# Mutating a nanobody against FliT

The target is the flagellar protein FliT from Candidatus Manganitrophaceae bacterium.

Target sequence: MSELTIYKTICCLSEDLLLFAKTGAWDEMITTEEKRRALIEQVKMLSENGRLTEKESGQKVDLIQRILSADTETKTWVEQRMILLQNGFKTERRLLKTYGSHALS

Starting nanobody: EVQLQESGGGLVQAGGSLRLSCAASGSISSSSIVGWYRQAPGKQREVVAVISSSGKTNYVDSVKGRFTISRDNAKNTVYLQMNSLKPEDTAVYYCNVRRTDPGYYDEWGKGTLVTVSS

The predicted pose of the binder on its target:
């Protein structure tokens, strides 16, 4: 799997996380985050600096921007949900541990 | 690769019902996430309902209890049953099929207009 293909997949998973946050699909978020984390580790292990064309490098930047935008919004939805829910829901606790507001700042 | 076409939109009175269909030109993988989105004039497209890769359904709060998403794998079709319609539900409705593992794709339909009159 090429570096660019891995970033496309991470981007899609990041947008899926946002979709699940908006629809309250918290169990799906945990599964999706596990998949995304594995791909992030995979792309870190790829040292393909300088192997991308100028076009491909622009696509990667674009994908990273989409990933960051989706993550920012996802964290807002997760934080909002956790304010409304008391400590006691195991799934929400795991999401807060992963997406806590101070982890972004 | 897969092409999506929505149908079933139209004009309906408040309190009425509509059933939207989204026909796929090919097989929709069981690992795909399927969803319905809507876009009202002058607003951003927003998600309405989703079926996850595990088959679970989830909805935004504004449609819970009124809308039902389903899929028929034999027909390669996704449905949105919309009951107790409100003028606020007026929008162009889009279906979406996404797959993130294995492989990547993200396909959208062309949309179908739903108008709910008071």
């Amino acid at each position: 799997m090429s570096e660019l293909t891995i970033y496309k997949t991470i981007c899609c998973l990041s947008e899926d996380l946002l979709l699940f946050a908006k629809t309250g699909a918290w169990d799906e978020m945990i599964t999706t985050e596990e998949k995304r984390r594995a791909l992030i580790e995979q792309v870190k292990m790829l040292s393909e600096n300088g192997r991308l064309t100028e076009k491909e490098s622009g696509q990667k930047v674009d994908l990273i921007q989409r990933i960051l935008s989706a993550d920012t919004e996802t964290k807002t939805w997760v934080e909002q949900r956790m304010i409304l829910l008391q400590n006691g829901f195991k799934t929400e606790r795991r999401l807060l541990k992963t997406y806590g507001s101070h982890a972004l700042s | 690769e897969v092409q999506l076409q929505e149908s079933g939109g139209g004009l309906v009175q408040a309190g009425g019902s509509l059933r939207l269909s989204c026909a796929a030109s090919g097989s929709i993988s069981s690992s795909s996430i399927v969803g319905w989105y809507r876009q009202a004039p002058g607003k951003q497209r927003e998600v309405v309902a989703v079926i996850s890769s595990s088959g679970k359904t989830n909805y935004v709060d504004s449609v819970k209890g009124r809308f039902t998403i389903s899929r028929d794998n034999a027909k390669n079709t996704v449905y949105l049953q919309m009951n107790s319609l409100k003028p606020e539900d007026t929008a162009v409705y889009y279906c979406n099929v996404r797959r993130t593992d294995p492989g990547y794709y993200d396909e959208w339909g062309k949309g179908t207009l739903v108008t709910v009159s008071s």

The site is mostly helical. On the target, Cys12, Leu13, Leu19 and Phe20 offer nonpolar surface beside acidic Glu15, Asp16 and Glu28. Numbering is sequential along each chain, not by an antibody scheme.

All structures and binding changes here are computed, and no measurement confirms them. Each candidate mutates the running best, initially the starting nanobody, and is compared with it.

## Arginine 98 to isoleucine

Does this variant outperform the running best at binding?

Prediction: No, it underperforms badly. In the binder's CDR3 loop, Arg98 forms salt bridges with target Glu15 and Asp16 and hydrogen-bonds to the backbone of target Cys12. Isoleucine's side chain can do neither, which probably explains why no reliable pose emerges.

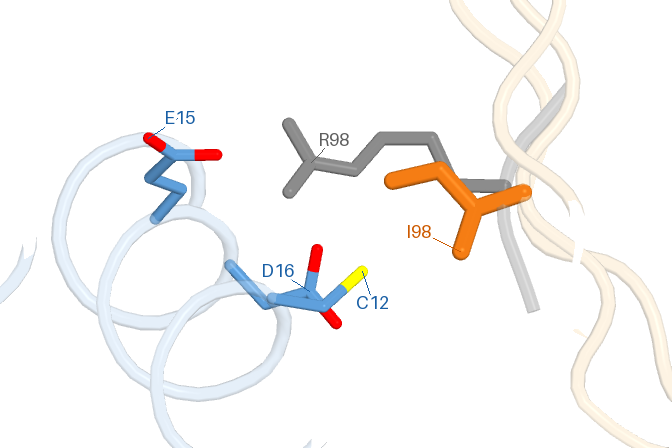
Arginine 98 to isoleucine, overlaid on the earlier pose, with the old side chain gray, the new orange, and target Cys12, Glu15 and Asp16 blue. Throughout, dashed lines are the polar contacts of just the one model drawn; the description keeps to bonds found in a majority of the models.

## Serine 52 to isoleucine, asparagine 58 to histidine, tyrosine 104 to arginine

Does this candidate gain or lose affinity?

Prediction: It gains affinity. In CDR2, Ile52 still lies against target Phe20 and Glu28 but loses serine's hydrogen bond to Glu28. His58 supplies one, while giving up target Thr23. In CDR3, Arg104 keeps target Cys12 and pairs with Glu15, despite the like charge of target Arg66 nearby. Binder Lys56 also gains a salt bridge to target Glu28. Credit cannot be apportioned here, and all three mutations carry forward.

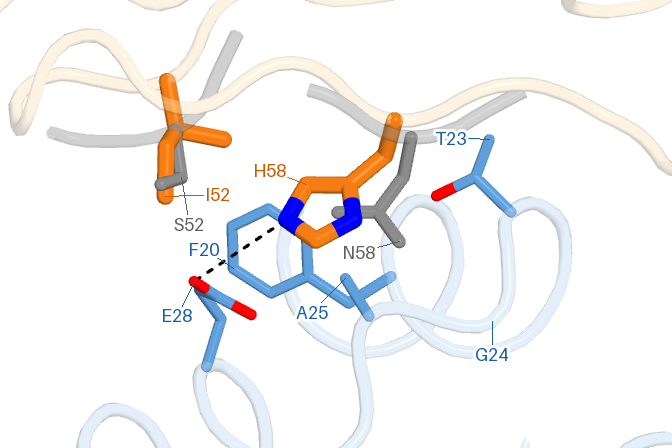
Asparagine 58 to histidine and serine 52 to isoleucine, near target Phe20, Thr23, Ala25 and Glu28.

## Valine 50 to threonine, tyrosine 59 to serine, arginine 98 to glutamine

Would these mutations likely compromise the binder's hold?

Prediction: Yes, severely, leaving no dependable pose. In CDR2, Val50 rests on target Leu19 and Tyr59 grazes target Thr23. Glutamine cannot replace Arg98's charge, a plausible cause, though the other mutations may contribute.

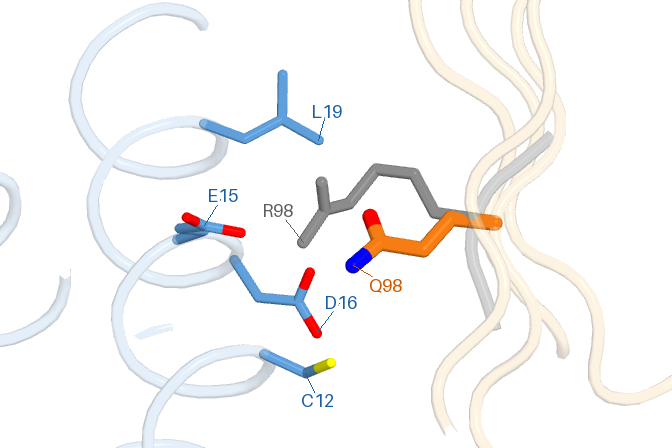
Arginine 98 to glutamine, overlaid on the earlier pose near target Cys12, Glu15, Asp16 and Leu19.

## Isoleucine 52 to lysine, proline 102 to serine, arginine 104 to asparagine

Does this variant bind better than the running best?

Prediction: No, it underperforms. Lys52 loses target Phe20 and only brushes Glu28, despite their opposite charges. Ser102 and Asn104 make no lasting contact, so the salt bridge to target Glu15 from position 104 disappears. Binder Tyr105 gains contact with target Lys8, apparently too little to compensate.

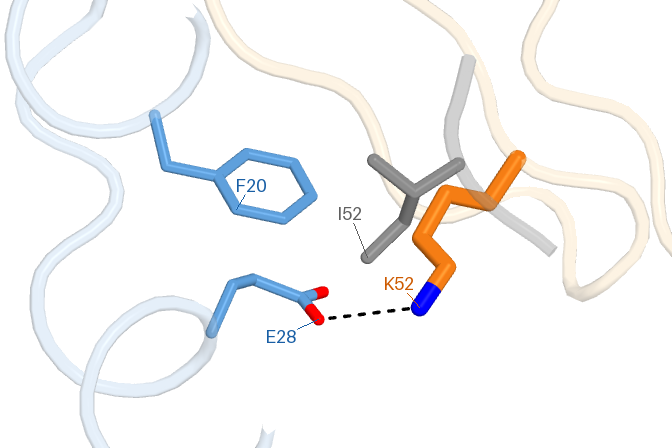
Isoleucine 52 to lysine, near target Phe20 and Glu28.

## Arginine 98 to asparagine, proline 102 to tyrosine

Is affinity gained or lost?

Prediction: Much is lost, and the pose becomes uncertain. Pro102 only skims target Thr5 and Thr9. The likelier cause is short, neutral asparagine replacing Arg98 at the target's acidic patch, although bulky Tyr102 could also matter.

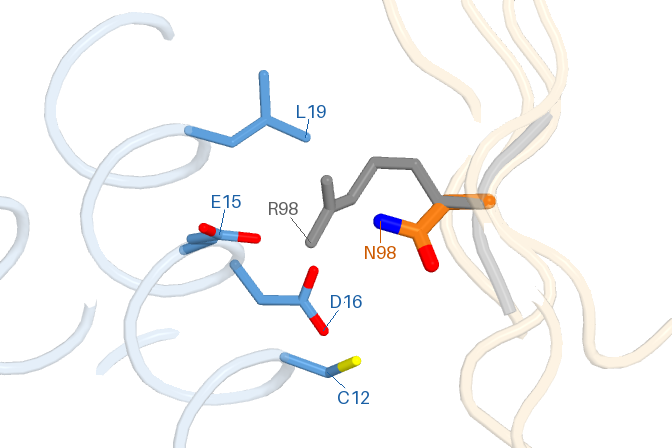
Arginine 98 to asparagine, overlaid on the earlier pose near target Cys12, Glu15, Asp16 and Leu19.

## Isoleucine 33 to glutamate

Would this mutation likely loosen the hold?

Prediction: Yes, greatly, and no convincing pose remains. Ile33, in CDR1, sits against target Leu19 and Phe20. Glutamate would put negative charge on that nonpolar surface and near target Asp16, both presumably unfavorable.

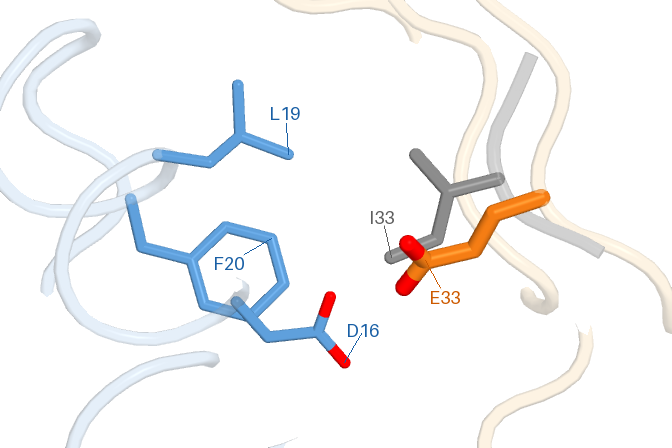
Isoleucine 33 to glutamate, near target Asp16, Leu19 and Phe20.

## Isoleucine 33 to phenylalanine, valine 50 to threonine, isoleucine 52 to leucine, glycine 103 to serine

Does this candidate outperform the running best?

Prediction: No, it underperforms. Phe33 keeps target Leu19 and Phe20 and adds Asp16, Thr50 keeps target Leu19, and Ser103 stays off the interface. However, Leu52 loses target Phe20, and binder Arg98 loses target Glu15. These losses may outweigh new contacts from binder Tyr37 to target Leu19 and binder Lys56 to target Asp27.

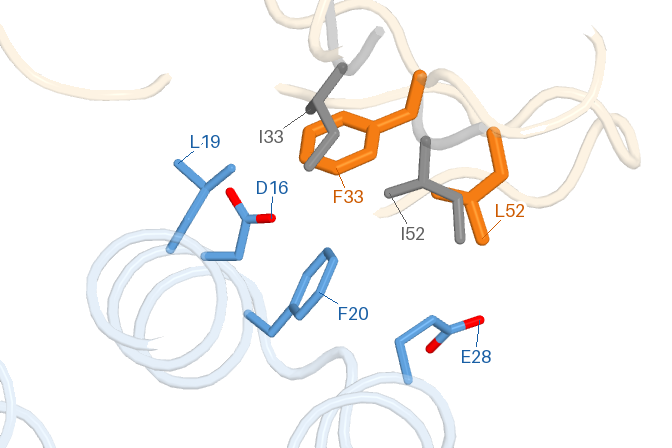
Isoleucine 33 to phenylalanine and isoleucine 52 to leucine, near target Asp16, Leu19, Phe20 and Glu28.

## Isoleucine 33 to aspartate, arginine 104 to glycine

Does affinity rise or fall?

Prediction: It falls sharply, with no trustworthy pose. Aspartate brings an acid to target Leu19 and Phe20, while glycine removes the side chain that reaches target Cys12 and Glu15. Either could be responsible.

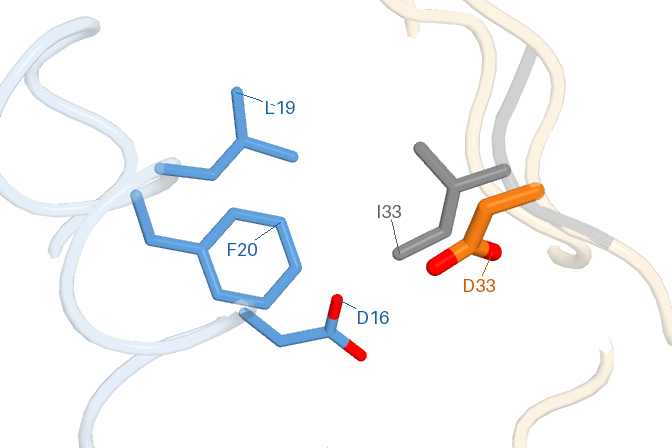
Isoleucine 33 to aspartate, near target Asp16, Leu19 and Phe20.

## Arginine 104 to tyrosine

Would this mutation likely compromise the hold?

Prediction: Yes, it likely weakens. The restored tyrosine lies against target Lys8 and Cys12, and binder Thr100 gains target Thr9, but the salt bridge from position 104 to target Glu15 is gone. This isolated reversal suggests that charge serves better here than aromatic packing.

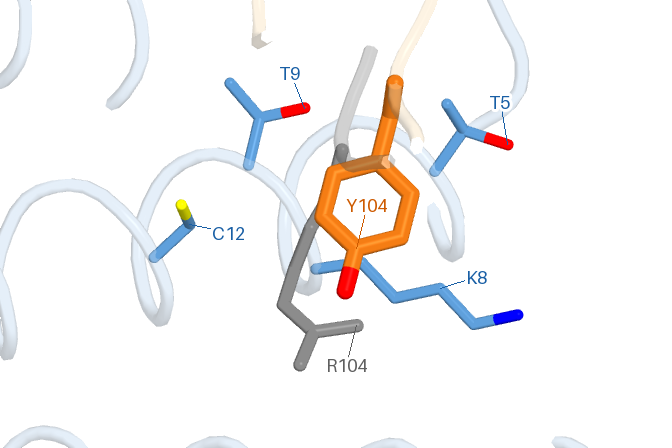
Arginine 104 to tyrosine, with the old binder overlaid on the new pose, near target Thr5, Lys8, Thr9 and Cys12.

## Valine 50 to glycine, arginine 98 to tyrosine, arginine 99 to lysine, glycine 103 to arginine

Does this variant beat the running best at binding?

Prediction: No, it falls far short and finds no reliable pose. Glycine removes the side chain resting on target Leu19, and tyrosine cannot form Arg98's salt bridges. Positive residues at binder positions 99 and 103, previously marginal to the interface, apparently cannot compensate.

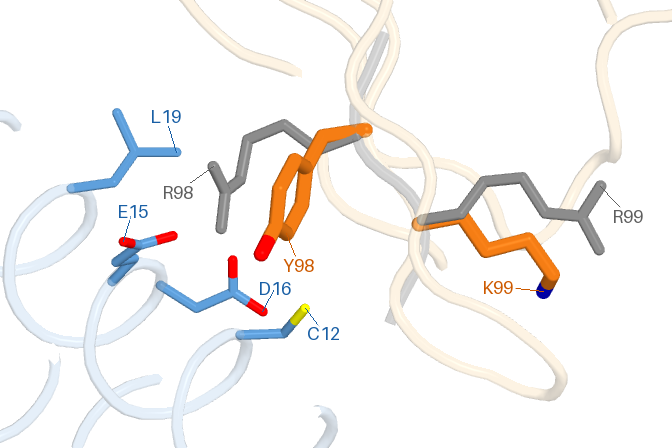
Arginine 98 to tyrosine and arginine 99 to lysine, overlaid on the earlier pose near target Cys12, Glu15, Asp16 and Leu19.

## Proline 102 to glycine

Does this candidate gain or lose affinity?

Prediction: Neither; affinity is roughly conserved. Proline grazes target Thr5 and Thr9, and glycine still grazes Thr9, so little seems to depend on the ring here. The running best keeps Pro102.

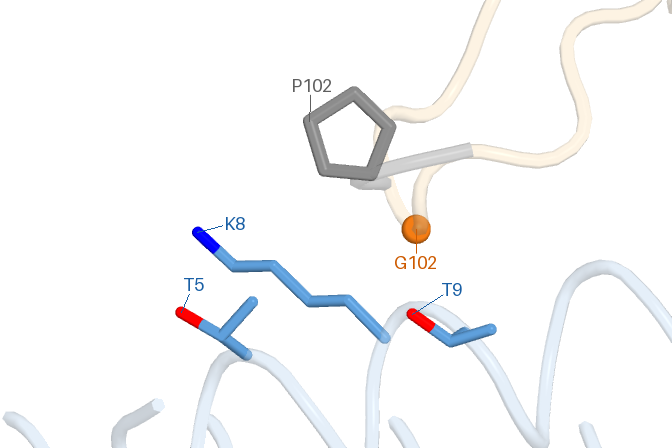
Proline 102 to glycine, with the old binder overlaid on the new pose, near target Thr5, Lys8 and Thr9.

## Isoleucine 52 to threonine, tyrosine 59 to histidine, arginine 98 to tyrosine, glycine 103 to valine

Would these mutations likely weaken the hold?

Prediction: Yes, drastically, leaving the pose unresolved. Threonine offers target Phe20 less nonpolar surface, and Tyr98 lacks the charge to pair with target Glu15 and Asp16. Binder positions 59 and 103 have little contact to lose, but no mutation is isolated.

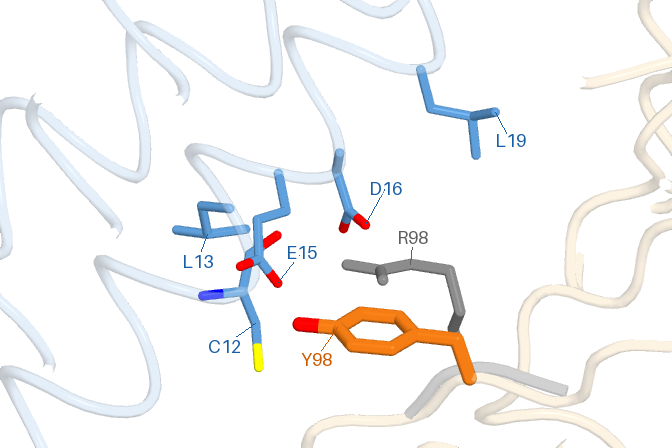
Arginine 98 to tyrosine, overlaid on the earlier pose near target Cys12, Glu15, Asp16 and Leu19.

## Serine 31 to methionine, serine 32 to lysine

Does this variant outperform the running best?

Prediction: Yes, it outperforms. Neither CDR1 serine makes lasting contact, nor does Met31, but Lys32 forms a salt bridge with target Asp16. That pairing is a plausible explanation, though lysine is not tested alone. Both mutations carry forward.

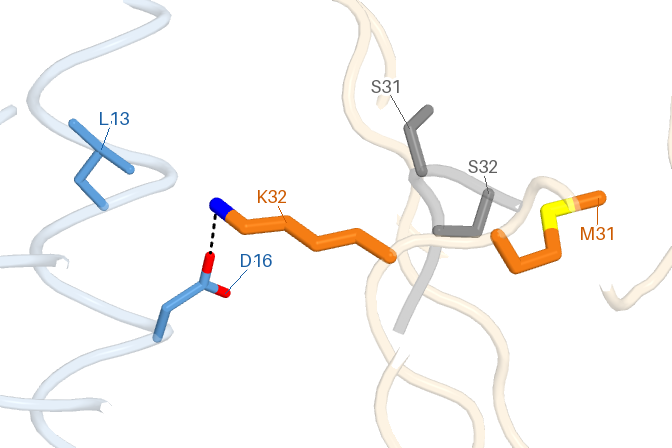
Serine 32 to lysine and serine 31 to methionine, near target Leu13 and Asp16.

## Lysine 56 to asparagine

Is affinity gained or lost?

Prediction: It is gained. A hydrogen bond replaces this CDR2 residue's salt bridge to target Glu28. Binder Arg98 trades its salt bridge with target Glu15 for a bond to that residue's backbone and contact with Leu19, while binder Pro102 reaches target Lys8. The benefit may come from this resettling, though the contacts do not establish that. Asn56 carries forward.

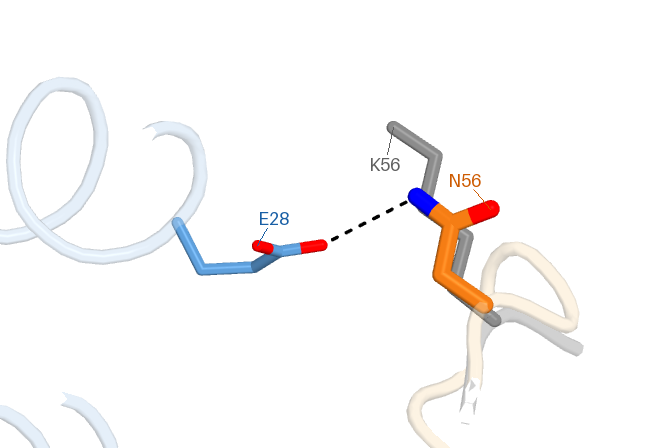
Lysine 56 to asparagine, near target Glu28.

## Asparagine 56 to tyrosine, tyrosine 59 to serine, arginine 98 to methionine

Would these mutations likely compromise the hold?

Prediction: Yes, severely, and no credible pose results. Methionine is long but cannot reproduce Arg98's bonds to target Asp16 and the Glu15 backbone. Replacing Asn56, which bonds to target Glu28, or the peripheral Tyr59 may add to the damage.

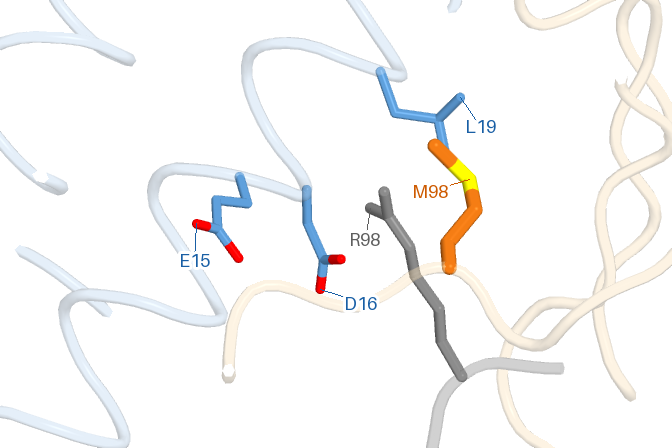
Arginine 98 to methionine, overlaid on the earlier pose near target Glu15, Asp16 and Leu19.

## Glycine 103 to proline

Does this variant bind better than the running best?

Prediction: No, it underperforms. Neither residue steadily touches the target, yet binder Arg98 loses target Leu19 and the Glu15 backbone. Proline restricts the main chain and may displace CDR3 in this sequence context.

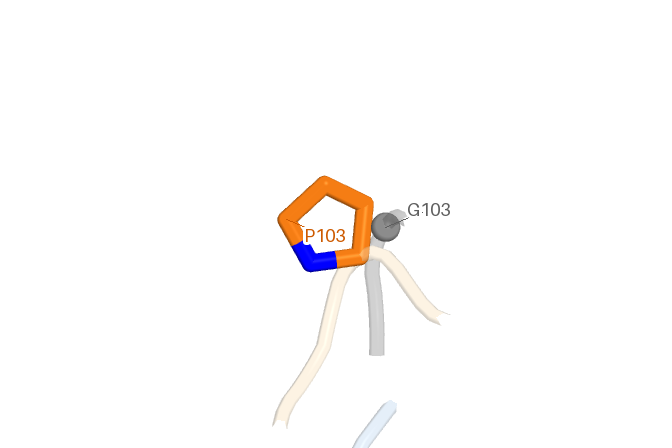
Glycine 103 to proline, with no target residue close enough to draw.

## Isoleucine 52 to leucine, arginine 99 to serine, glycine 103 to proline, tyrosine 105 to serine

Does affinity rise or fall?

Prediction: It rises. Leu52 keeps target Phe20 and Glu28, while positions 99 and 103 remain out of contact. Ser105 gives up tyrosine's contacts with target Cys12 and Asp16, but binder Pro102 and Arg104 now pack against Cys12, and Arg104 hydrogen-bonds to its backbone. Proline's effect at 103 thus seems to depend on the accompanying mutations. All four carry forward.

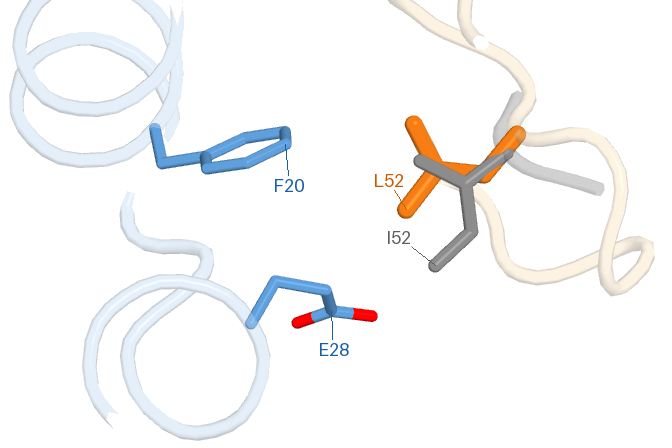
Isoleucine 52 to leucine, near target Phe20 and Glu28.

## Isoleucine 33 to threonine, tyrosine 59 to asparagine, arginine 104 to leucine

Would these mutations likely loosen the hold?

Prediction: Yes, greatly. Thr33 loses target Asp16 and Phe20 and only brushes Leu19, while position 59 still skims target Thr23. Leu104 lies against target Lys8, Thr9 and Cys12 but lacks arginine's bonds to Asp16 and the Cys12 backbone. Binder Lys32 also loses its salt bridge. Reduced packing and lost charge pairing probably both contribute.

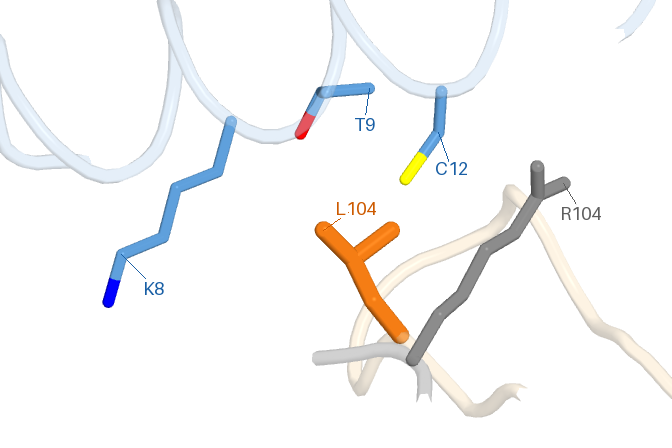
Arginine 104 to leucine, with the old binder overlaid on the new pose, near target Lys8, Thr9 and Cys12.

## The overall best design

The best candidate is the one that introduces Leu52, Ser99, Pro103 and Ser105, retaining Met31, Lys32, Asn56, His58 and Arg104. It is predicted to bind far better than the starting nanobody, with a confidently modelled interface.

Final sequence: EVQLQESGGGLVQAGGSLRLSCAASGSISSMKIVGWYRQAPGKQREVVAVILSSGNTHYVDSVKGRFTISRDNAKNTVYLQMNSLKPEDTAVYYCNVRSTDPPRSDEWGKGTLVTVSS

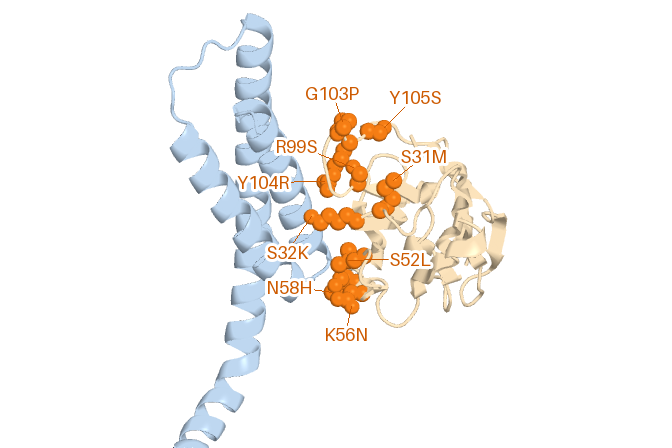
The final complex, with the target pale blue, the binder pale orange and side chains that differ from the start as orange spheres.

## What does FliT want from a binder?

The predictions favor positive side chains around target Asp16, supplied by binder Lys32, Arg98 and Arg104. The arginines also hydrogen-bond to the target backbone, at Glu15 and Cys12 respectively. Every candidate replacing Arg98 loses its reliable pose.

They also favor nonpolar cover for target Leu19 and Phe20, from binder Ile33, framework Val47, Val50 and isoleucine or leucine at 52. At target Glu28, the preferred design uses hydrogen bonds from binder Asn56 and His58, so an acid need not always face a positive charge.

The predictions argue against acidic residues at binder position 33, neutral replacements for either arginine, and proline at 103 introduced alone.